# Nanobody variants against a HEPN domain-containing protein

The target was a HEPN domain-containing protein: MVATDRVKEIFTDARSLQDDALRRLDQGDIRDAAEKAWCATRRATDDLAVARTGEEPHTTARTSNDDDALASRDNSIKPLVGRYYSRISQLHGSCFYDGICNEETERRIHQTIDYIRDAEALTA

The starting nanobody, numbered sequentially along its chain, was: QVQLQESGGGLVQPGGSLRLSCAASGFTSDRYIDSWVRQAPGEGREWVSDIGWDESTTFYADSVKGRFTIARDNVKNTLYLLMDSLKSDDTAVYYCARGVLSPDYLSITSRHWGQGTQVTVSS

This is the structural model for those sequences.
């Protein structure tokens, strides 16, 4: 098994959540789709943290600092941290919580695969 | 008994500027994602801008990018929206919203809204 195949296996659950988000979007369930796309985003961020540190981010303190700690060590990760914050606000807060969902929300749901791909690329 | 209260709205000519303020009180958490959201007459609510808990991570809707600036003063516990180059399309009620983050920063545990302030850009 090559290192690239192992990295892809780590991100399998994030991709599965994104596939479910797209199915819910096709069914017209945009609030549920947004929440699933957020879950995929969160899982991909956890997967990056595990791959870079070798430790699972299951403690509250460790999980809460994983993206900030990565950003402080590698400026190339800063755009991912900002996209994480935008996604928690727009998918989880605005659409899922508040019901503010529109065509931009749909684009963010579709773009979740790009977030996952970029997180996977940062494990190198 | 948390509260968010917007102010600073008003009537302005196209090309003009306004600064909106949102005073926050009663919050006991230390990490927030704060937003400005607007609603034009007869329209749904539209997201305008976000600011993260680090005060430097900011995002803008394409329709306002380059014209609007979000900022937060943690000493005064006040969120701002600086609006420049205003257009008639910017006419709306502007709301601030606060998402309180869980201790692990993985989710929003509560969401709070102000009552809104009217901005009118008339030609």
């Amino acid at each position: 098994m090559v290192a690239t195949d192992r990295v892809k296996e780590i991100f399998t659950d994030a991709r599965s959540l994104q596939d479910d988000a797209l199915r819910r979007l096709d069914q017209g369930d945009i609030r549920d789709a947004a929440e699933k796309a957020w879950c995929a985003t969160r899982r991909a961020t956890d997967d990056l943290a595990v791959a870079r540190t070798g430790e699972e981010p299951h403690t509250t303190a460790r999980t809460s600092n994983d993206d900030d700690a990565l950003a402080s060590r590698d400026n190339s990760i800063k755009p991912l941290v900002g996209r994480y914050y935008s996604r928690i606000s727009q998918l989880h807060g605005s659409c899922f919580y508040d019901g503010i969902c529109n065509e931009e929300t749909e684009r963010r749901i579709h773009q979740t695969i790009d977030y996952i791909r970029d997180a996977e690329a940062l494990t190198a | 008994q948390v509260q968010l209260q917007e102010s600073g709205g008003g009537l302005v000519q196209p090309g003009g500027s306004l600064r909106l303020s949102c005073a926050a009180s009663g919050f006991t958490s230390d990490r927030y994602i704060d937003s400005w959201v607007r609603q034009a007459p007869g329209e749904g609510r539209e997201w305008v801008s976000d600011i993260g808990w680090d005060e430097s991570t900011t995002f803008y809707a394409d329709s306002v990018k380059g014209r609007f600036t979000i900022a937060r003063d943690n000493v005064k516990n006040t969120l701002y929206l600086l609006m420049d180059s205003l257009k008639s399309d910017d006419t709306a009620v502007y709301y601030c919203a606060r998402g309180v983050l869980s201790p692990d920063y993985l989710s929003i545990t509560s969401r709070h809204w102000g009552q809104g302030t009217q901005v009118t850009v008339s030609s």

Every structure and effect described here was computed by a predictive model, not measured.

## Thr57His

Thr57His, in CDR2, made a better predicted binder and became the running best. The threonine had rested against Tyr85 on a target helix. Histidine kept that contact and also reached the target's Val81 and Gly82, so the gain probably came from a larger, flat side chain covering more of the helix.

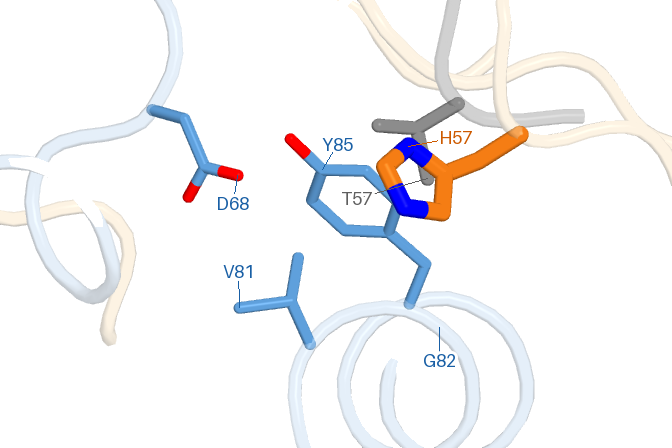
Thr57His beside target Val81, Gly82 and Tyr85, with the old side chain gray, the new one orange and target residues blue. Here and below, any dashes link polar atoms that lie close in one sampled model; the discussion ignores those that don't recur across predictions.

## Phe59Ser + Pro103Trp

Together, Phe59Ser in CDR2 and Pro103Trp in CDR3 were predicted to weaken binding. Phe59 had lain across target Gly82, Tyr85 and Ser86, and serine exchanged that packing for a hydrogen bond to target Gln90. The proline had no stable partner, and tryptophan only grazed target Thr63. Either edit could have been responsible.

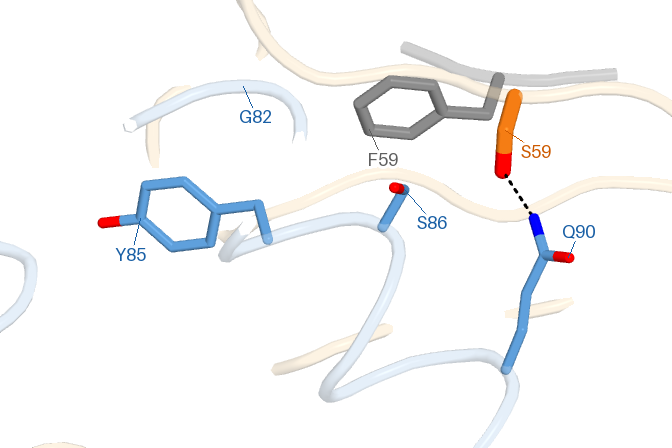
Phe59Ser with target Gly82, Tyr85, Ser86 and Gln90.

## Pro103Gln

Pro103Gln gave a poorer predicted binder than the running best. Neither residue held a lasting contact with the target, although farther along CDR3, Ile108 lost its packing against target Tyr97. Proline restricts the backbone, so it may have helped indirectly by shaping the loop.

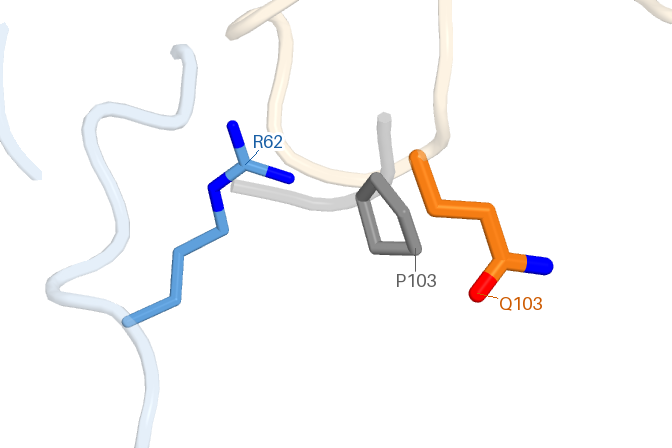
Pro103Gln with target Arg62.

## Asp50Gly

Predicted binding was essentially unchanged by Asp50Gly in CDR2, and the edit was not kept. The aspartate's hydrogen bonds to target Ser89 and Gln90 disappeared, as did the contact of binder Phe59 with target Gly82, while binder Asp62 gained packing against target Glu104. Those hydrogen bonds may have done little more than repay the cost of taking a carboxylate out of water.

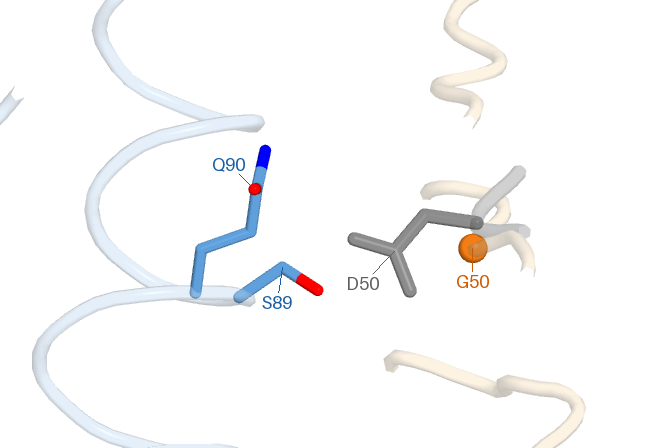
Asp50Gly with target Ser89 and Gln90.

## Arg111Gln

Arg111Gln, in CDR3, was predicted to weaken binding greatly. The arginine had lain against target Asp98 and formed a salt bridge with it. With the shorter, neutral glutamine, the nanobody could not be placed reliably on the target, which suggested that the charge pair was an anchor.

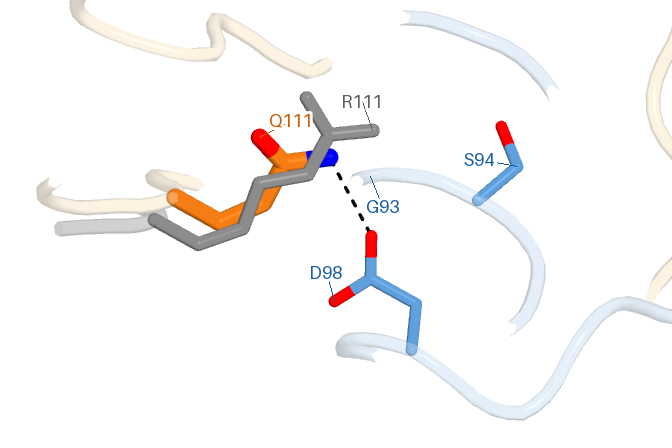
Arg111Gln with target Gly93, Ser94 and Asp98.

## Ser35His

The CDR1 variant Ser35His was a poorer predicted binder. Serine had only brushed target Ser89, and histidine made similarly marginal contact with target Ser89 and Ser94. Meanwhile, binder Ile108 lost its packing against target Ile88 and its backbone hydrogen bond to target Tyr97. The bulkier ring may have nudged CDR3 out of place.

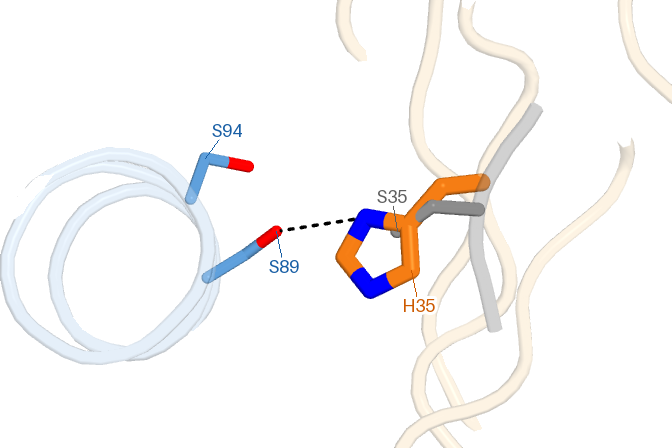
Ser35His with target Ser89 and Ser94.

## Phe59Asn + Arg111Thr

Combining Phe59Asn with Arg111Thr produced a far poorer predicted binder. The edits removed both the ring that had covered target Gly82, Tyr85 and Ser86 and the charge that had paired with target Asp98, and no dependable binding arrangement emerged. Given Arg111Gln, losing the arginine could have been enough, but this variant did not separate the edits.

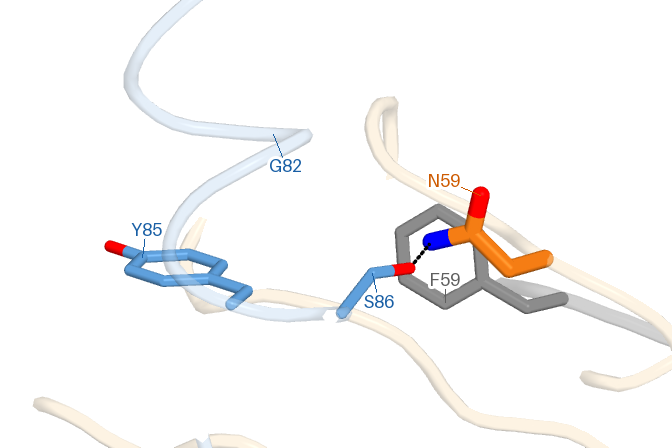
Phe59Asn with target Gly82, Tyr85 and Ser86.

## Gly99Lys

Gly99Lys, near the start of CDR3, was predicted to strengthen binding greatly and joined Thr57His in the running best. Glycine had made no persistent contact, whereas lysine lay along target Ser89 and Gly93 and hydrogen-bonded to that serine. It apparently filled unused space, offering an aliphatic stem to these small helical residues and a donor to the serine, without forming a salt bridge.

Other contacts shifted too. Binder Ile33 and Tyr105 gained packing against target Tyr85 as binder Phe59 lost it, and binder Ile108 gave up backbone hydrogen bonds to target His92 and Tyr97.

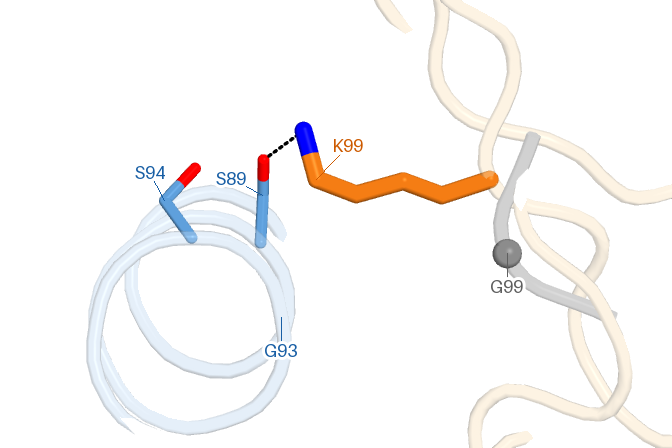
Gly99Lys with target Ser89, Gly93 and Ser94.

## Arg111Glu

The charge reversal Arg111Glu made a much poorer predicted binder than the new running best. Arginine had packed against target Tyr97 and Asp98 while pairing with the aspartate's charge. Glutamate instead put a negative charge beside that aspartate, presumably turning attraction into repulsion. The binder's framework Trp113 also lost contact with target Ile100.

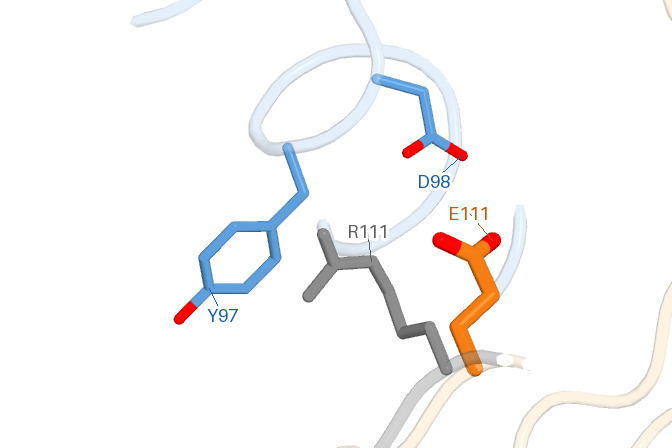
Arg111Glu with target Tyr97 and Asp98.

## His57Tyr

His57Tyr left predicted binding about where it was, so histidine stayed. In the running best, histidine touched target Val81 and Gly82; tyrosine covered both and added target Tyr85. Either ring seemed adequate for this stretch of helix, and the extra reach brought no evident benefit.

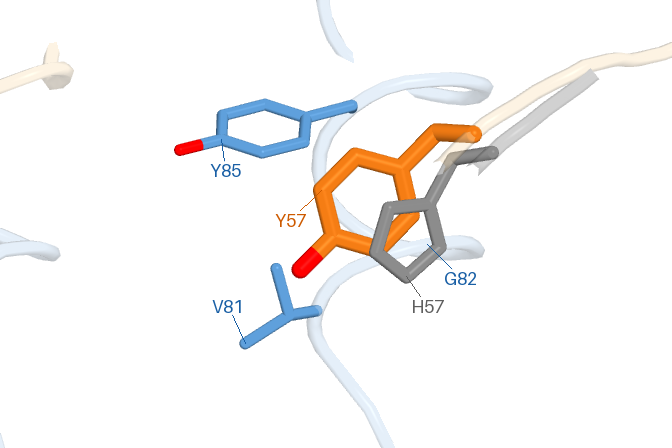
His57Tyr with target Val81, Gly82 and Tyr85.

## Tyr105His + Leu106Thr

The CDR3 pair Tyr105His + Leu106Thr gave a better predicted binder, and both edits were carried forward. Tyr105 had packed against target Leu70 and Tyr85, with a backbone hydrogen bond to target Tyr84. Histidine let go of the leucine but kept the rest, adding a hydrogen bond to target Tyr85 and packing against Ser64 and Asn65 in a target loop. Thr106 preserved Leu106's packing and backbone hydrogen bond with target Arg42.

Elsewhere, binder Lys99 gained a hydrogen bond to the backbone of target Ser89. Smaller, polar side chains may have suited this polar patch, though neither edit was tested alone.

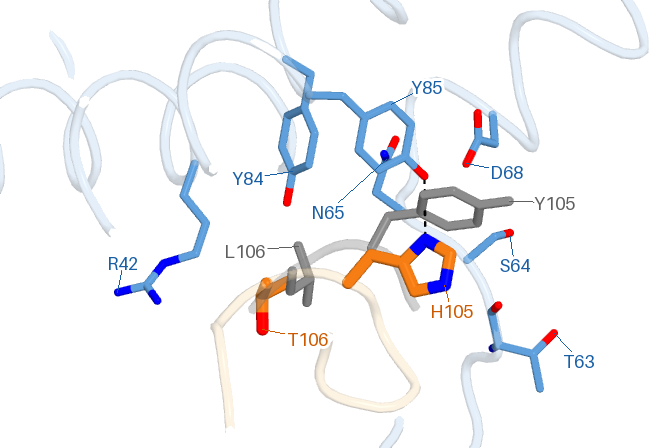
Tyr105His + Leu106Thr with target Arg42, Ser64, Asn65, Tyr84 and Tyr85.

## Ser107Asn + Ile108Asn

Ser107Asn + Ile108Asn, also in CDR3, was predicted to weaken binding sharply. The serine had only skimmed target Ile88 and His92, while the isoleucine packed against both and made a backbone hydrogen bond to that histidine. The variant's placement was too uncertain to read new contacts. Putting a polar amide on a hydrophobic patch was a plausible cause, but Ser107Asn may have contributed.

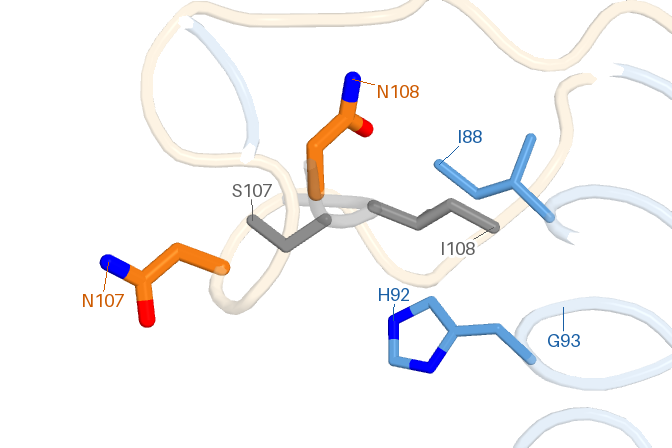
Ser107Asn + Ile108Asn with target Ile88, His92 and Gly93.

## Phe59His

Phe59His was neither a better nor a poorer predicted binder and was not adopted. Phenylalanine by now contacted target Gly82 and Ser86, and histidine retained only the serine. The glycine contact therefore appeared dispensable.

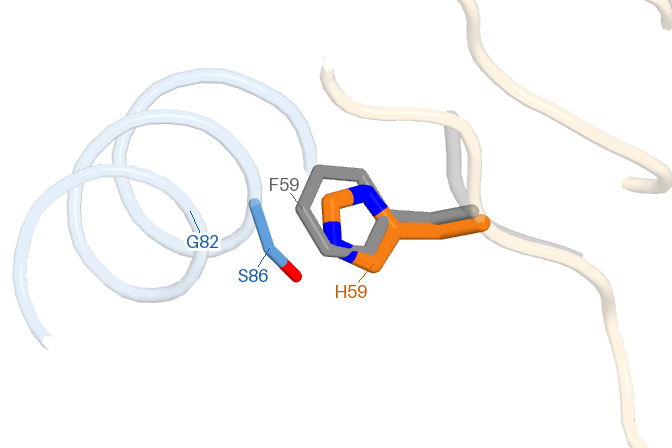
Phe59His with target Gly82 and Ser86.

## Phe59Ile

With Phe59Ile, predicted binding again held about level, and phenylalanine remained. Isoleucine also kept the packing against target Ser86 and lost target Gly82. At least in this background, the position did not seem to need an aromatic ring.

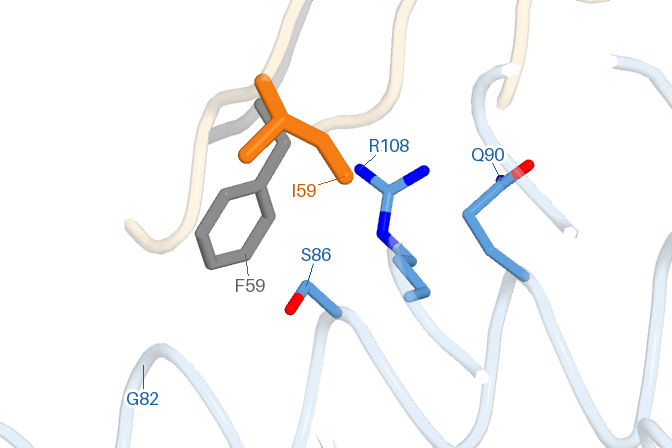
Phe59Ile with target Gly82, Ser86, Gln90 and Arg108.

## Phe59Tyr + Ile108Gln

The variant carrying Phe59Tyr + Ile108Gln was a far poorer predicted binder. Phenylalanine had covered target Gly82 and Ser86, and isoleucine target Ile88 and His92, but the new complex could not be modelled with confidence. Because binder position 59 had tolerated histidine and isoleucine, the polar glutamine was the likelier cause, although a cost from the tyrosine hydroxyl could not be excluded.

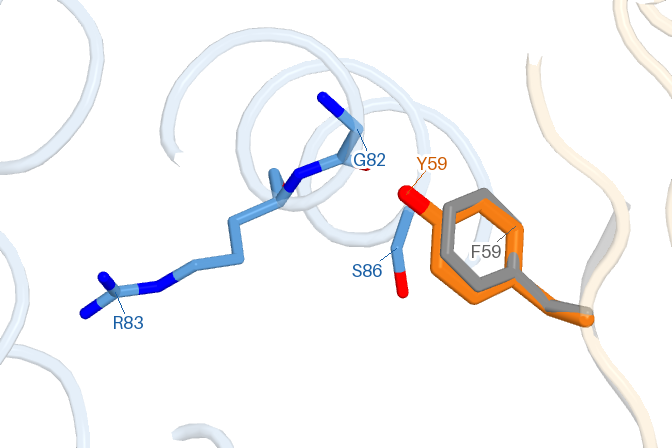
Phe59Tyr, with the variant overlaid on the earlier design's pose, beside target Gly82, Arg83 and Ser86.

## Arg111Trp

Arg111Trp was predicted to weaken binding severely. Tryptophan still packed against target Tyr97 and Asp98 and even reached target Gly93, which binder Lys99 ceased to contact. The salt bridge, however, was gone. Along with the glutamine and glutamate variants, this suggested that the site needed positive charge and that packing could not replace it.

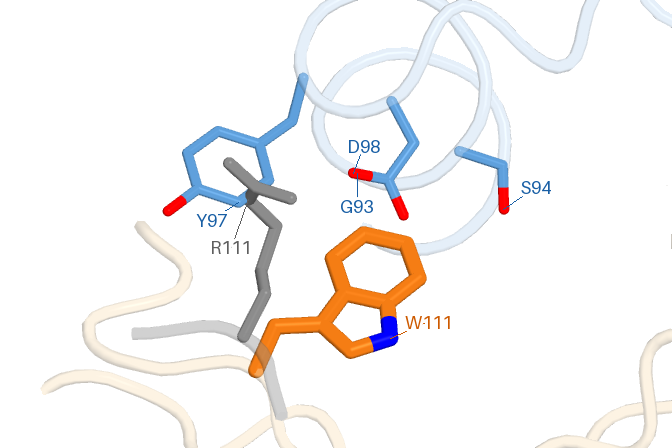
Arg111Trp with target Gly93, Ser94, Tyr97 and Asp98.

## Ile108Met

Ile108Met made no appreciable difference to predicted binding, and isoleucine was retained. Methionine kept the packing against target Ile88 and His92 and added target Gly93, but lacked the backbone hydrogen bond to the histidine. Nearby, binder Asp104 and Thr106 gained backbone hydrogen bonds to target Arg73 and Trp38, respectively, while binder Lys99 lost target Gly93. The tolerance was consistent with a need for hydrophobic bulk more than for one exact shape.

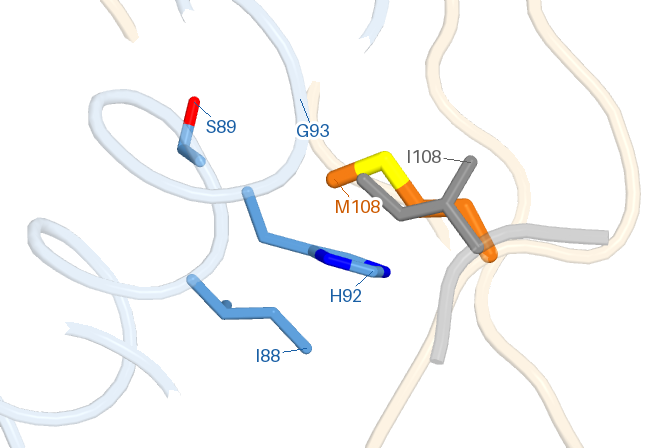
Ile108Met with target Ile88, Ser89, His92 and Gly93.

## His105Pro

His105Pro yielded a much poorer predicted binder. Histidine had touched target Ser64, Asn65 and Tyr85, hydrogen-bonding to that tyrosine and, through the backbone, to target Tyr84. The proline variant had no trustworthy placement. Proline lacks both a polar ring and a backbone NH, and it constrains the chain, so it may have removed those interactions and distorted CDR3 as well.

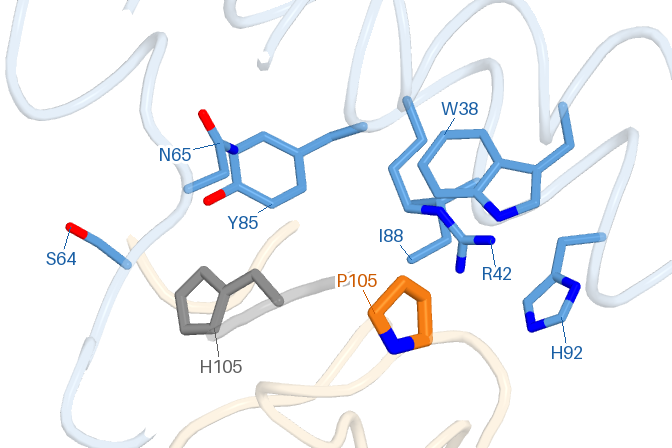
His105Pro, overlaid on the earlier design's pose, with target residues including Ser64, Asn65 and Tyr85.

## Thr57His + Gly99Lys + Tyr105His + Leu106Thr

The best design overall carried these four edits and was a far better predicted binder than the starting nanobody.

Its sequence was: QVQLQESGGGLVQPGGSLRLSCAASGFTSDRYIDSWVRQAPGEGREWVSDIGWDESHTFYADSVKGRFTIARDNVKNTLYLLMDSLKSDDTAVYYCARKVLSPDHTSITSRHWGQGTQVTVSS

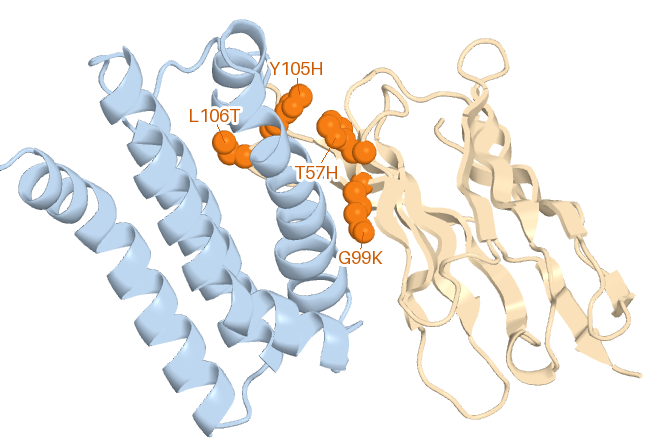
The whole final complex, with the target pale blue, the binder pale orange and side chains that differ from the start as orange spheres.

## What the predictions favored against this target

The largest predicted effects centred on the binder's CDR3. The predictions favored arginine at 111 to pair with target Asp98, and lysine at 99 to reach target Ser89, Gly93 and Ser94. They appeared to prefer a hydrophobic residue at 108, either isoleucine or methionine, against target Ile88 and His92. Binder His105 and Thr106 were favored as a pair, facing target Ser64, Asn65, Tyr84, Tyr85 and Arg42.

CDR2 was more permissive. Histidine or tyrosine at 57 suited the target helix around Val81 and Tyr85, phenylalanine, histidine or isoleucine served at 59, and the side chain of binder Asp50 was dispensable when tested. In the final model, framework Val37, Arg45 and Trp113 met target Ile100, and framework Trp47 met target Gln90, but none of these was varied.

Above all, the predictions argued against giving up the positive charge at binder position 111 or putting proline at 105. They also disfavored histidine at 35 and replacing the binder's Pro103, even though those positions made little direct contact. Polar amides at 108 looked risky as well, with the caution that both were tried only alongside another edit.